# Designing a nanobody against a fungal general stress protein

The target is a general stress protein from Agaricomycetes that contains an FMN-binding split barrel domain: MSSTTNKSLDPYTEKAENNTHSPQEKIEGLHEIIKAAGSGMLVTRAADGHLHSRAMAPAGPHGASQVNLIFIANNSSHKFEEIQHDSHVNVSFYDVKTTNWASYAGTARITQDKDLIKKHWSSIISGYFGDLGDGIHKGNEHDPRVSIIEVIPEEIRYWVATSGAVGRTLQVAVGAATGKGAAPGELRTITKEEIQLTQGLLSKA

The starting binder is a nanobody of 115 residues: QVQLVESGGGLVQAGGSLRLSCAASGFTIGSGSPYWYRQAPGKEREWVAAIYRALGRIEYADSVKGRFTISRDNAKNTVYLQMNSLKPEDTAVYYCYVETEGKYWGQGTQVTVSA

Predicted structure:
Amino acid sequence: MSSTTNKSLDPYTEKAENNTHSPQEKIEGLHEIIKAAGSGMLVTRAADGHLHSRAMAPAGPHGASQVNLIFIANNSSHKFEEIQHDSHVNVSFYDVKTTNWASYAGTARITQDKDLIKKHWSSIISGYFGDLGDGIHKGNEHDPRVSIIEVIPEEIRYWVATSGAVGRTLQVAVGAATGKGAAPGELRTITKEEIQLTQGLLSKA
Amino acid sequence: QVQLVESGGGLVQAGGSLRLSCAASGFTIGSGSPYWYRQAPGKEREWVAAIYRALGRIEYADSVKGRFTISRDNAKNTVYLQMNSLKPEDTAVYYCYVETEGKYWGQGTQVTVSA
Repeated sequence: MSSTTNKSLDPYTEKAENNTHSPQEKIEGLHEIIKAAGSGMLVTRAADGHLHSRAMAPAGPHGASQVNLIFIANNSSHKFEEIQHDSHVNVSFYDVKTTNWASYAGTARITQDKDLIKKHWSSIISGYFGDLGDGIHKGNEHDPRVSIIEVIPEEIRYWVATSGAVGRTLQVAVGAATGKGAAPGELRTITKEEIQLTQGLLSKA
Repeated sequence: QVQLVESGGGLVQAGGSLRLSCAASGFTIGSGSPYWYRQAPGKEREWVAAIYRALGRIEYADSVKGRFTISRDNAKNTVYLQMNSLKPEDTAVYYCYVETEGKYWGQGTQVTVSA
């Protein structure tokens, strides 16, 4: 879709591109997509160069301006080794009901910061760890297996449909019939600079 | 086919030392978190030590802290438990356990510490 040297969009994407929203408005729209999708696909790169992907339910963002994704996972998982080898990751979200989607391009870091775990912990997470039956590894927030994968975005792109699936089909059909391309949604970009601004590097909010 | 094989158990006098080994086949030991467990006769299985893979953090049960050392050698695909200053209450079958996406147990090796 994008290039580091020249951004050239196909005609359908160019028609849908909309950059009039404030960074905070774009973050709010992003949060709605993440919540509605419920799970994202985390893509990591293995040492042999292959990309591996798995579904993960984010435990964050929580804050109104937060863009970093928080995943809580068992640190024995293979994905941690891949992230330590190459921290570049992608996370994508797709909401089948609305056809909205989001794509995070960024880097991942691994932490066991107790305050971050506590902030993002929920009882549903305990159900996926399991209890090893030893009084220590109970699958609670204090279990030493609990680790955070924090995805720090460099760029986020997402699509917001203008209407439901039936309405989008009609809009596309009208566009085809009139010869004027349809805009069945908006493509929004949260740029690196906008991320830096909203995360307090310049604004000190 | 995944397999964990413990070795190095035996009979030792109190105050002595033993080194247990756990050789992995069918997967790479560095792809998971290795643990040692033990089970004394008539007692429930007890956690002893672990290496948590993501950050390499090592933890021990209070009963063995300062006396036992867990380590691994990824080149040999093996996990170790160095047991020093052994006591009769350390007598047990010692099990290697490795957690990846799966959960794999060894068959166990007997350690007997005589008074």

The site combines a target loop (N75 to S77), the helix after it (H78, F80, E81, Q84), strand positions (N74, I110, T111, S147) with neighboring Q112, and loops bearing L132, D134, I136, H137, P144 and R145. The nanobody meets it with all three complementarity-determining regions (CDRs) and with framework residues Y37 and W47. Both chains are numbered sequentially, without an antibody numbering scheme.

All structures and binding effects described here are computed, and none is measured in a laboratory. Each trial makes replacements in the incumbent, the best design so far, and is compared with it.

Trial 1. The replacements are Y to A at position 35 (CDR1), Y to F at position 52 (CDR2) and E to R at position 99 (CDR3). Predicted affinity decreases sharply, and the starting design remains the incumbent. Binder Y35 lies against the target's L132 and H137, Y52 hydrogen-bonds to target H137, and E99 forms a hydrogen bond with target N74 and a salt bridge with R145. The variant cannot be placed reliably. Losing a ring and a hydroxyl could each matter, as could bringing a positive charge to R145, but these effects cannot be separated.

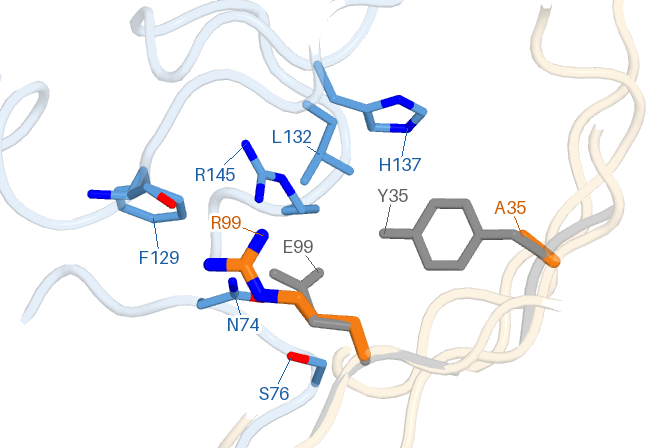
E99R and Y35A laid onto the earlier pose near target N74, L132, H137 and R145, with old side chains gray, new ones orange and target residues blue. Dashes in these pictures mark polar contacts in a single prediction; the text counts only contacts that most of the models share.

Trial 2. With R to N at position 53 (CDR2), the design comes out ahead in the prediction and becomes the incumbent. The arginine forms a salt bridge with target E81 and hydrogen bonds to the backbone of S76 to H78, whereas asparagine only grazes N75, S76 and Q84. Meanwhile, binder E101 gains contact with target S77 and a hydrogen bond to H78. The shorter side chain may let CDR3 settle against this stretch, so even a well-connected residue can be worth replacing.

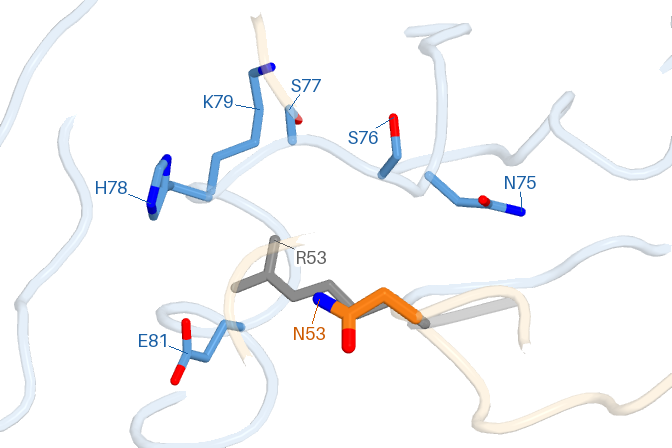
R53N beside target N75, S76, S77, H78 and E81.

Trial 3. CDR1 receives I to S at position 29 and S to N at position 33. Predicted affinity increases, and both are carried forward. Position 29 has no lasting target contact in either form. Binder S33 only brushes the target's N75 and S76, but N33 hydrogen-bonds to N75 and rests against S76. The backbones of binder G32 and T100 also gain hydrogen bonds, to target E81 and S76 respectively, while some contacts elsewhere lapse. The longer reach of the amide is a plausible cause, though it is not tested alone.

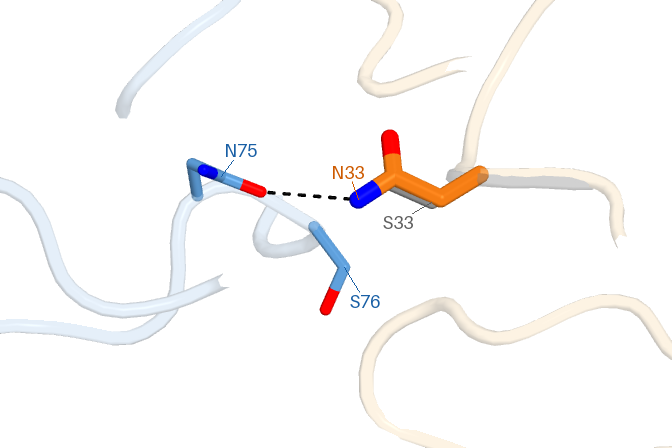
S33N beside target N75 and S76.

Trial 4. The replacements G to S at position 30 and Y to N at position 35, both in CDR1, leave predicted affinity about the same, and the incumbent stays. Position 30 skims target E81 either way. Binder N35 gives up the tyrosine's contact with target L132 and hardly reaches H137. New contacts from binder Y52 to target R145, and from L55 to I110 and T111, may compensate. The ring at position 35 appears dispensable in this setting.

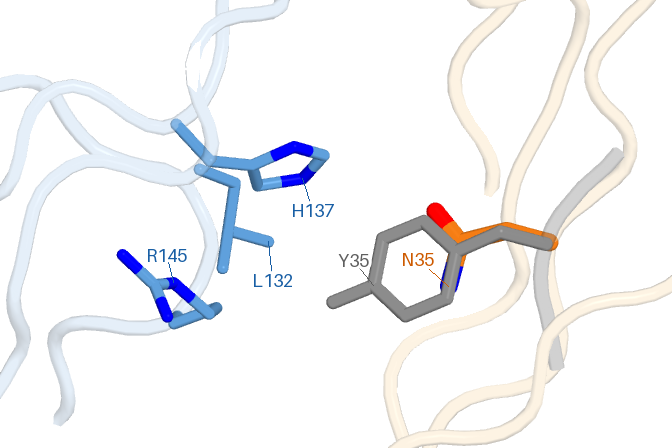
Y35N near target L132, H137 and R145.

Trial 5. After S to L at position 31 (CDR1), the design ranks level with the incumbent, which is retained. Serine has only glancing contact with the target's H78 and E81, and leucine has no persistent contact. A larger hydrophobic group seems to offer little where it finds no surface to cover.

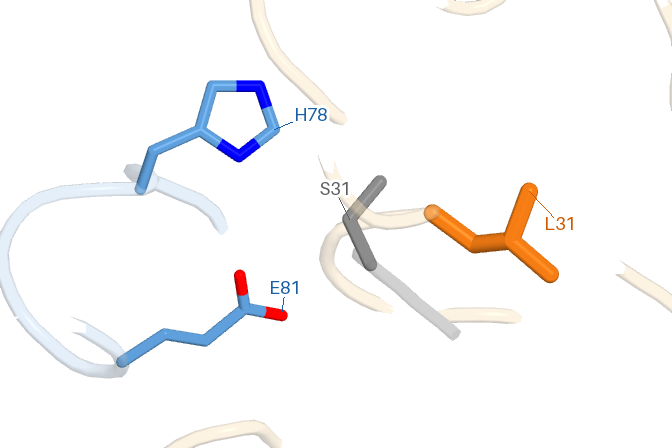
S31L near target H78 and E81.

Trial 6. The variant with G to K at position 32 (CDR1) and A to V at position 54 (CDR2) is expected to be a weaker binder and is set aside. The backbone hydrogen bond from binder G32 to target E81 disappears, and lysine merely brushes S76. Valine trades the alanine's contacts with target F80 and Q84 for N75, I110 and Q112. Glycine allows backbone shapes that lysine disfavors, so CDR1 may be strained, although the valine could also be responsible.

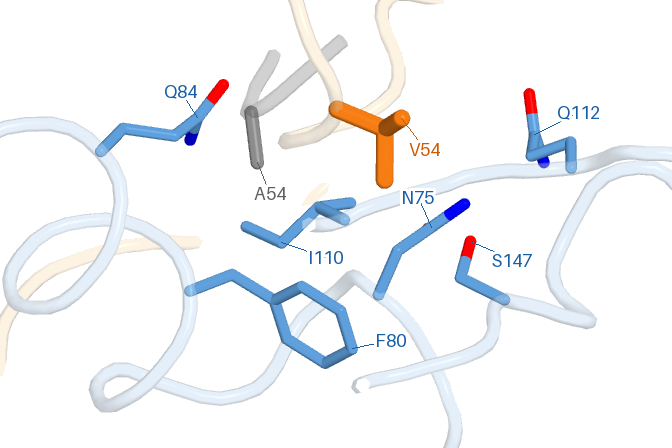
A54V among target N75, F80, Q84, I110 and Q112.

Trial 7. Replacing E with D at position 101 (CDR3) makes no clear difference to predicted affinity, so the glutamate stays. Aspartate keeps a hydrogen bond to target H78 but loses the bond to its backbone and the close fit against S77 and H78. A shorter acid apparently serves as well here.

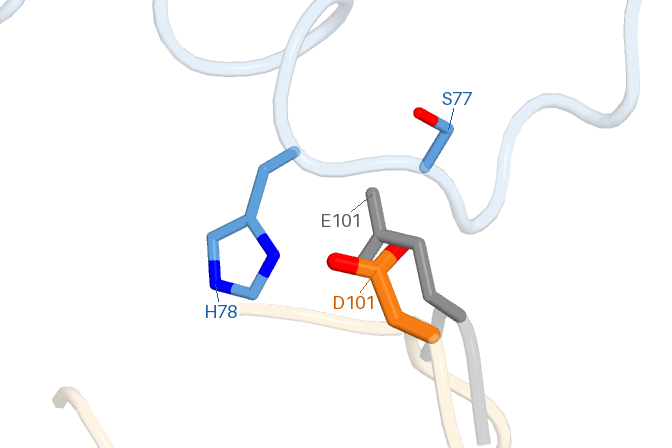
E101D beside target S77 and H78.

Trial 8. This trial combines A to F at position 54 and E to D at position 59, both in CDR2, with K to H at position 103 in CDR3. Predicted affinity is higher, and the variant becomes the incumbent. Binder F54 leaves the alanine's partners, target F80 and Q84, and spreads across N75, I110, T111, Q112 and S147, while binder N53 takes up a backbone hydrogen bond to Q84. Position 59 goes from no regular contact to grazing target P144. Histidine at 103 lightly touches target L132 and removes a positive charge from near R145. Broader coverage and reduced repulsion are both reasonable explanations, and neither is isolated.

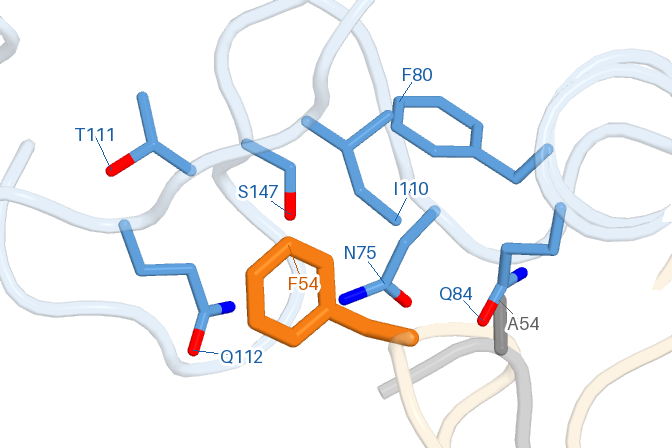
A54F among target N75, I110, T111, Q112 and S147.

Trial 9. With F to M at position 54, D to S at position 59 and Y to G at position 97 (CDR3), the design ranks far lower and is dropped. Methionine keeps the target's N75 and I110 and adds F80, but loses T111, Q112 and S147. Binder S59 no longer reaches target P144, and G97 loses the tyrosine's contact with L132. Glycine may also loosen the base of CDR3, though the decline cannot be assigned to one replacement.

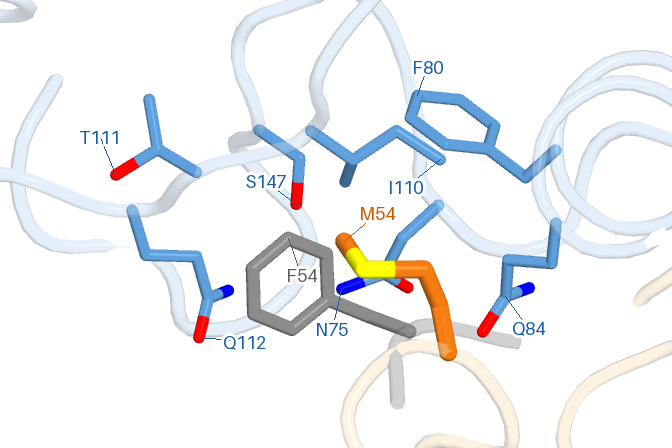
F54M among target N75, F80, I110, T111, Q112 and S147.

Trial 10. The replacement S to D at position 31 leaves predicted affinity essentially unchanged and is not kept. Where serine only skims the helix, aspartate hydrogen-bonds to target H78, but it also sits near the negative charge of target E81. Attraction and repulsion may roughly cancel.

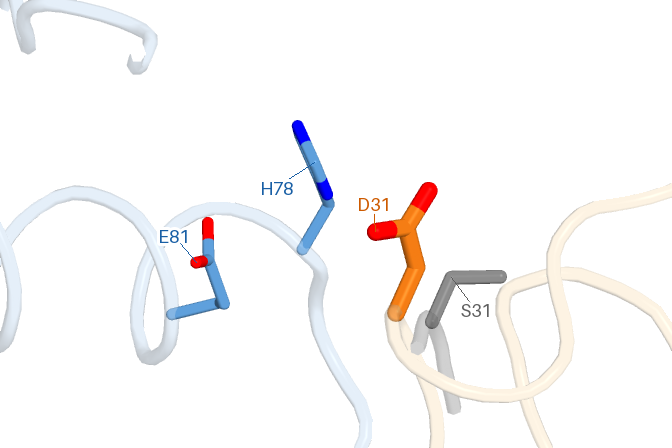
S31D beside target H78 and E81.

Trial 11. Combining Y to V at position 35 with G to P at position 56 (CDR2) puts the design far behind in the prediction, and the incumbent stands. Valine loses the target's L132 and H137, proline loses the glycine's faint contact with Q84, and binder Y52 no longer lies against H137 and R145. Since asparagine is tolerated at position 35 in trial 4, the missing ring is an incomplete explanation. Proline may distort the CDR2 turn, or branched valine may fit poorly.

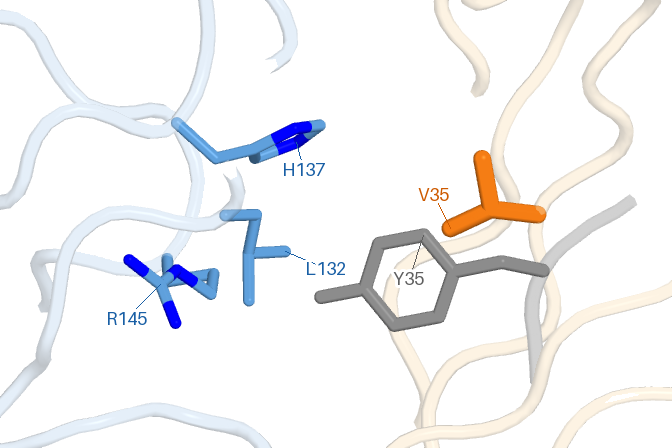
Y35V near target L132, H137 and R145.

Trial 12. With F to N at position 54, the design ranks about even with the incumbent, and phenylalanine is retained. Asparagine still meets the target's N75, I110 and Q112, loses T111, and forms a hydrogen bond with S147. This partly polar patch seems to accept an amide as readily as a ring, so the gain in trial 8 need not depend on aromatic character.

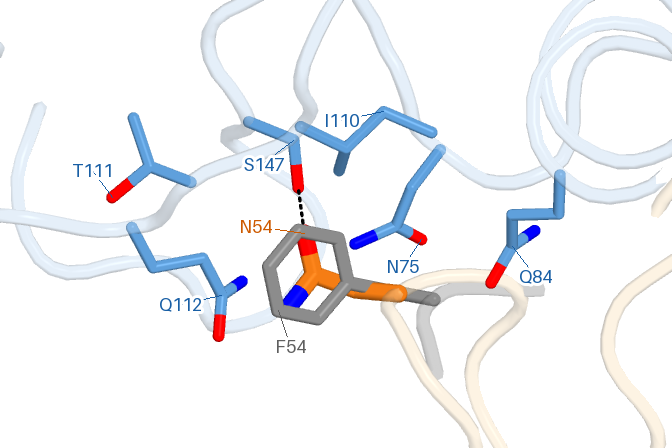
F54N among target N75, I110, Q112 and S147.

Trial 13. The replacements are N to L at position 33, Y to A at position 52 and F to L at position 54. The variant is expected to be a much weaker binder and is discarded. Its position on the target is uncertain, so only the old contacts offer guidance. Leucine cannot reproduce the hydrogen bond from binder N33 to target N75, and alanine cannot span N75, H137, P144 and R145 as Y52 does. Leucine at 54 also offers less surface to the patch around target I110.

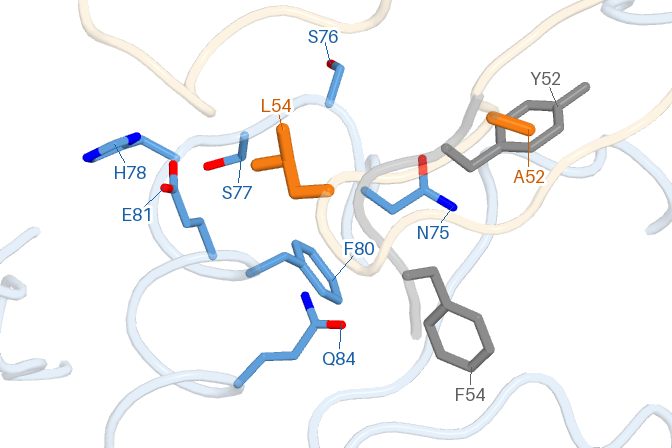
F54L and Y52A laid onto the earlier pose near target N75, S76, F80, E81 and Q84.

Trial 14. A design with S to A at position 31, N to T at position 53 and Y to K at position 97 comes out level in the prediction, leaving the incumbent in place. Binder A31 and T53 have no sustained target contact, and K97 only grazes target L132, which the tyrosine covers. Binder F54 shifts toward target F80 and takes over the contacts that N53 makes with E81 and Q84. This rearrangement may absorb the losses.

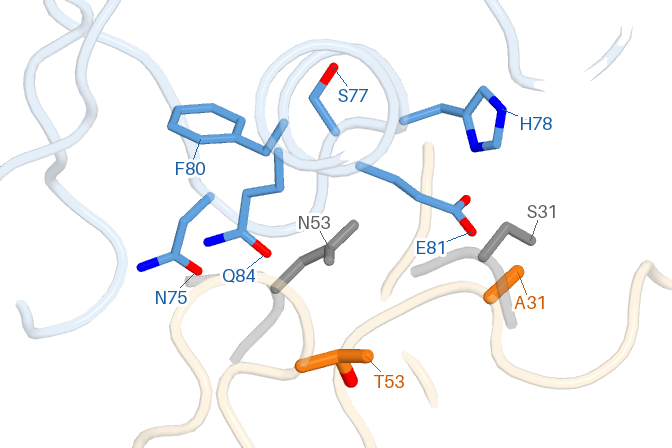
N53T and S31A near target H78, E81 and Q84.

Trial 15. Here the replacements are N to W at position 53, F to T at position 54 and E to N at position 99. Predicted affinity is much lower, and none is carried forward. Tryptophan keeps contact with target E81 but loses the backbone bond to Q84. Threonine leaves the patch around target I110 for F80, Q84 and the backbone of N75. Binder N99 loses both the hydrogen bond to target N74 and the salt bridge with R145. The missing charge is a likely contributor, though the CDR2 changes may share the cost.

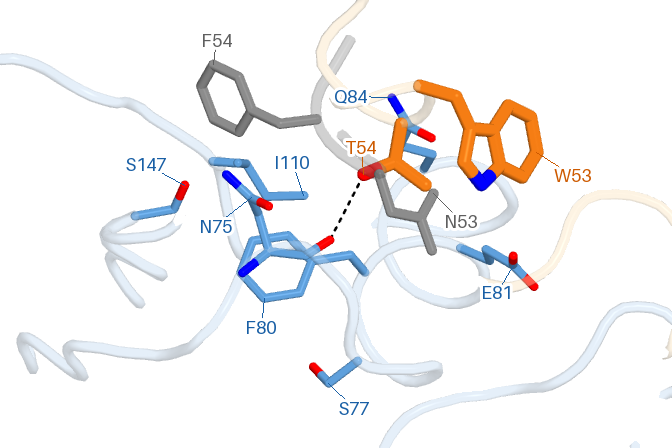
F54T and N53W among target N75, F80, E81, Q84 and I110.

Trial 16. Predicted affinity holds steady with H to Q at position 103, and histidine stays. Both residues make only slight contact with target L132. Neither carries the full positive charge of the original lysine, which is consistent with a benefit from neutrality near target R145.

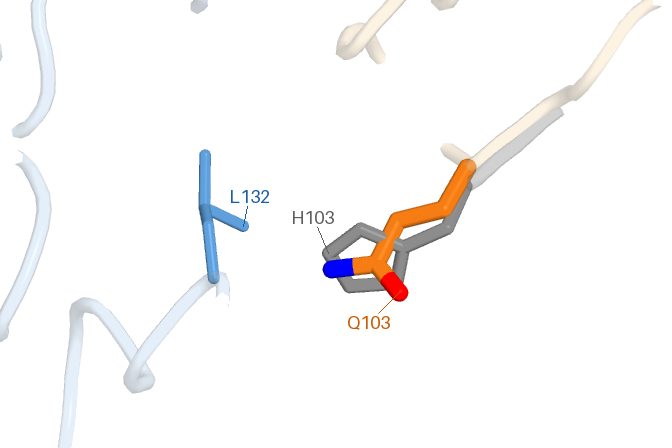
H103Q near target L132.

Trial 17. With N to Y at position 33, D to V at position 59 and E to Y at position 99, the design ranks far lower and is not adopted. The prediction yields no dependable placement. Binder N33 and E99 both adjoin target S76, where bulky rings could crowd the loop while disrupting the bonds to N74, N75 and R145. Binder D59 has only marginal contact with target P144, so valine there seems a less likely cause.

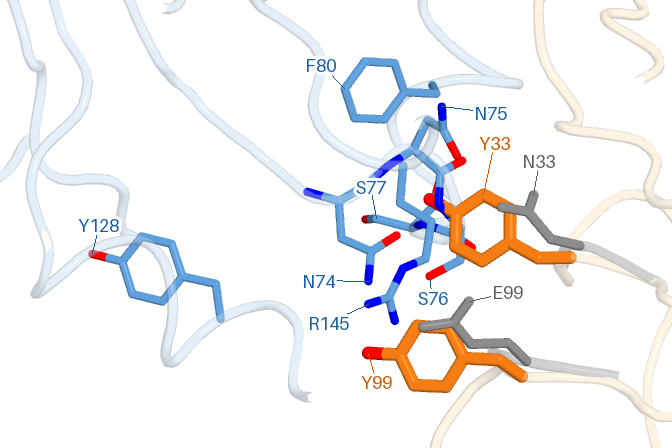
E99Y and N33Y laid onto the earlier pose near target N74, N75, S76 and R145.

The best design overall is the one from trial 8, which has a confidently modelled interface and a far higher predicted affinity than the start: QVQLVESGGGLVQAGGSLRLSCAASGFTSGSGNPYWYRQAPGKEREWVAAIYNFLGRIDYADSVKGRFTISRDNAKNTVYLQMNSLKPEDTAVYYCYVETEGHYWGQGTQVTVSA

It carries I to S at position 29, S to N at 33, R to N at 53, A to F at 54, E to D at 59 and K to H at 103.

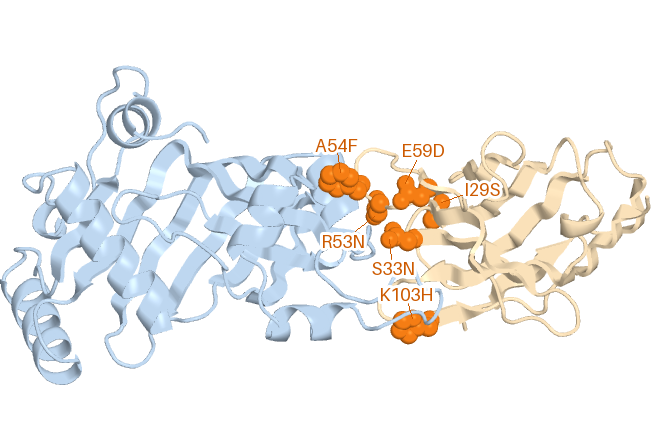
The final complex, with the target pale blue, the binder pale orange and the side chains that differ from the start as orange spheres.

For this target, the predictions favor polar partners for the stretch from N74 to S76: an amide at binder position 33 for N75, and glutamate at 99 for N74 and R145. They also favor tyrosine at 52, bridging target H137, P144 and R145. Every variant that gives up N33, Y52 or E99 ranks far lower, although each contains other replacements too. In CDR2, a compact residue at 53 is preferred to arginine, and either phenylalanine or asparagine at 54 suits the patch around target I110 and S147.

Binder Y37 and W47 engage the target loop at D134, while L55 and R57 meet Q84, I110 and Q112, but none of these is varied. Y35 and Y97 cover target L132 yet tolerate some substitution. Position 31 is permissive, 101 accepts either acid, and 103 takes histidine or glutamine. On the evidence of combined replacements, the predictions argue against positive charge near target R145, large hydrophobic residues at 33 or 99, glycine at 97, and replacing the loop glycines at 32 and 56 with lysine and proline, respectively.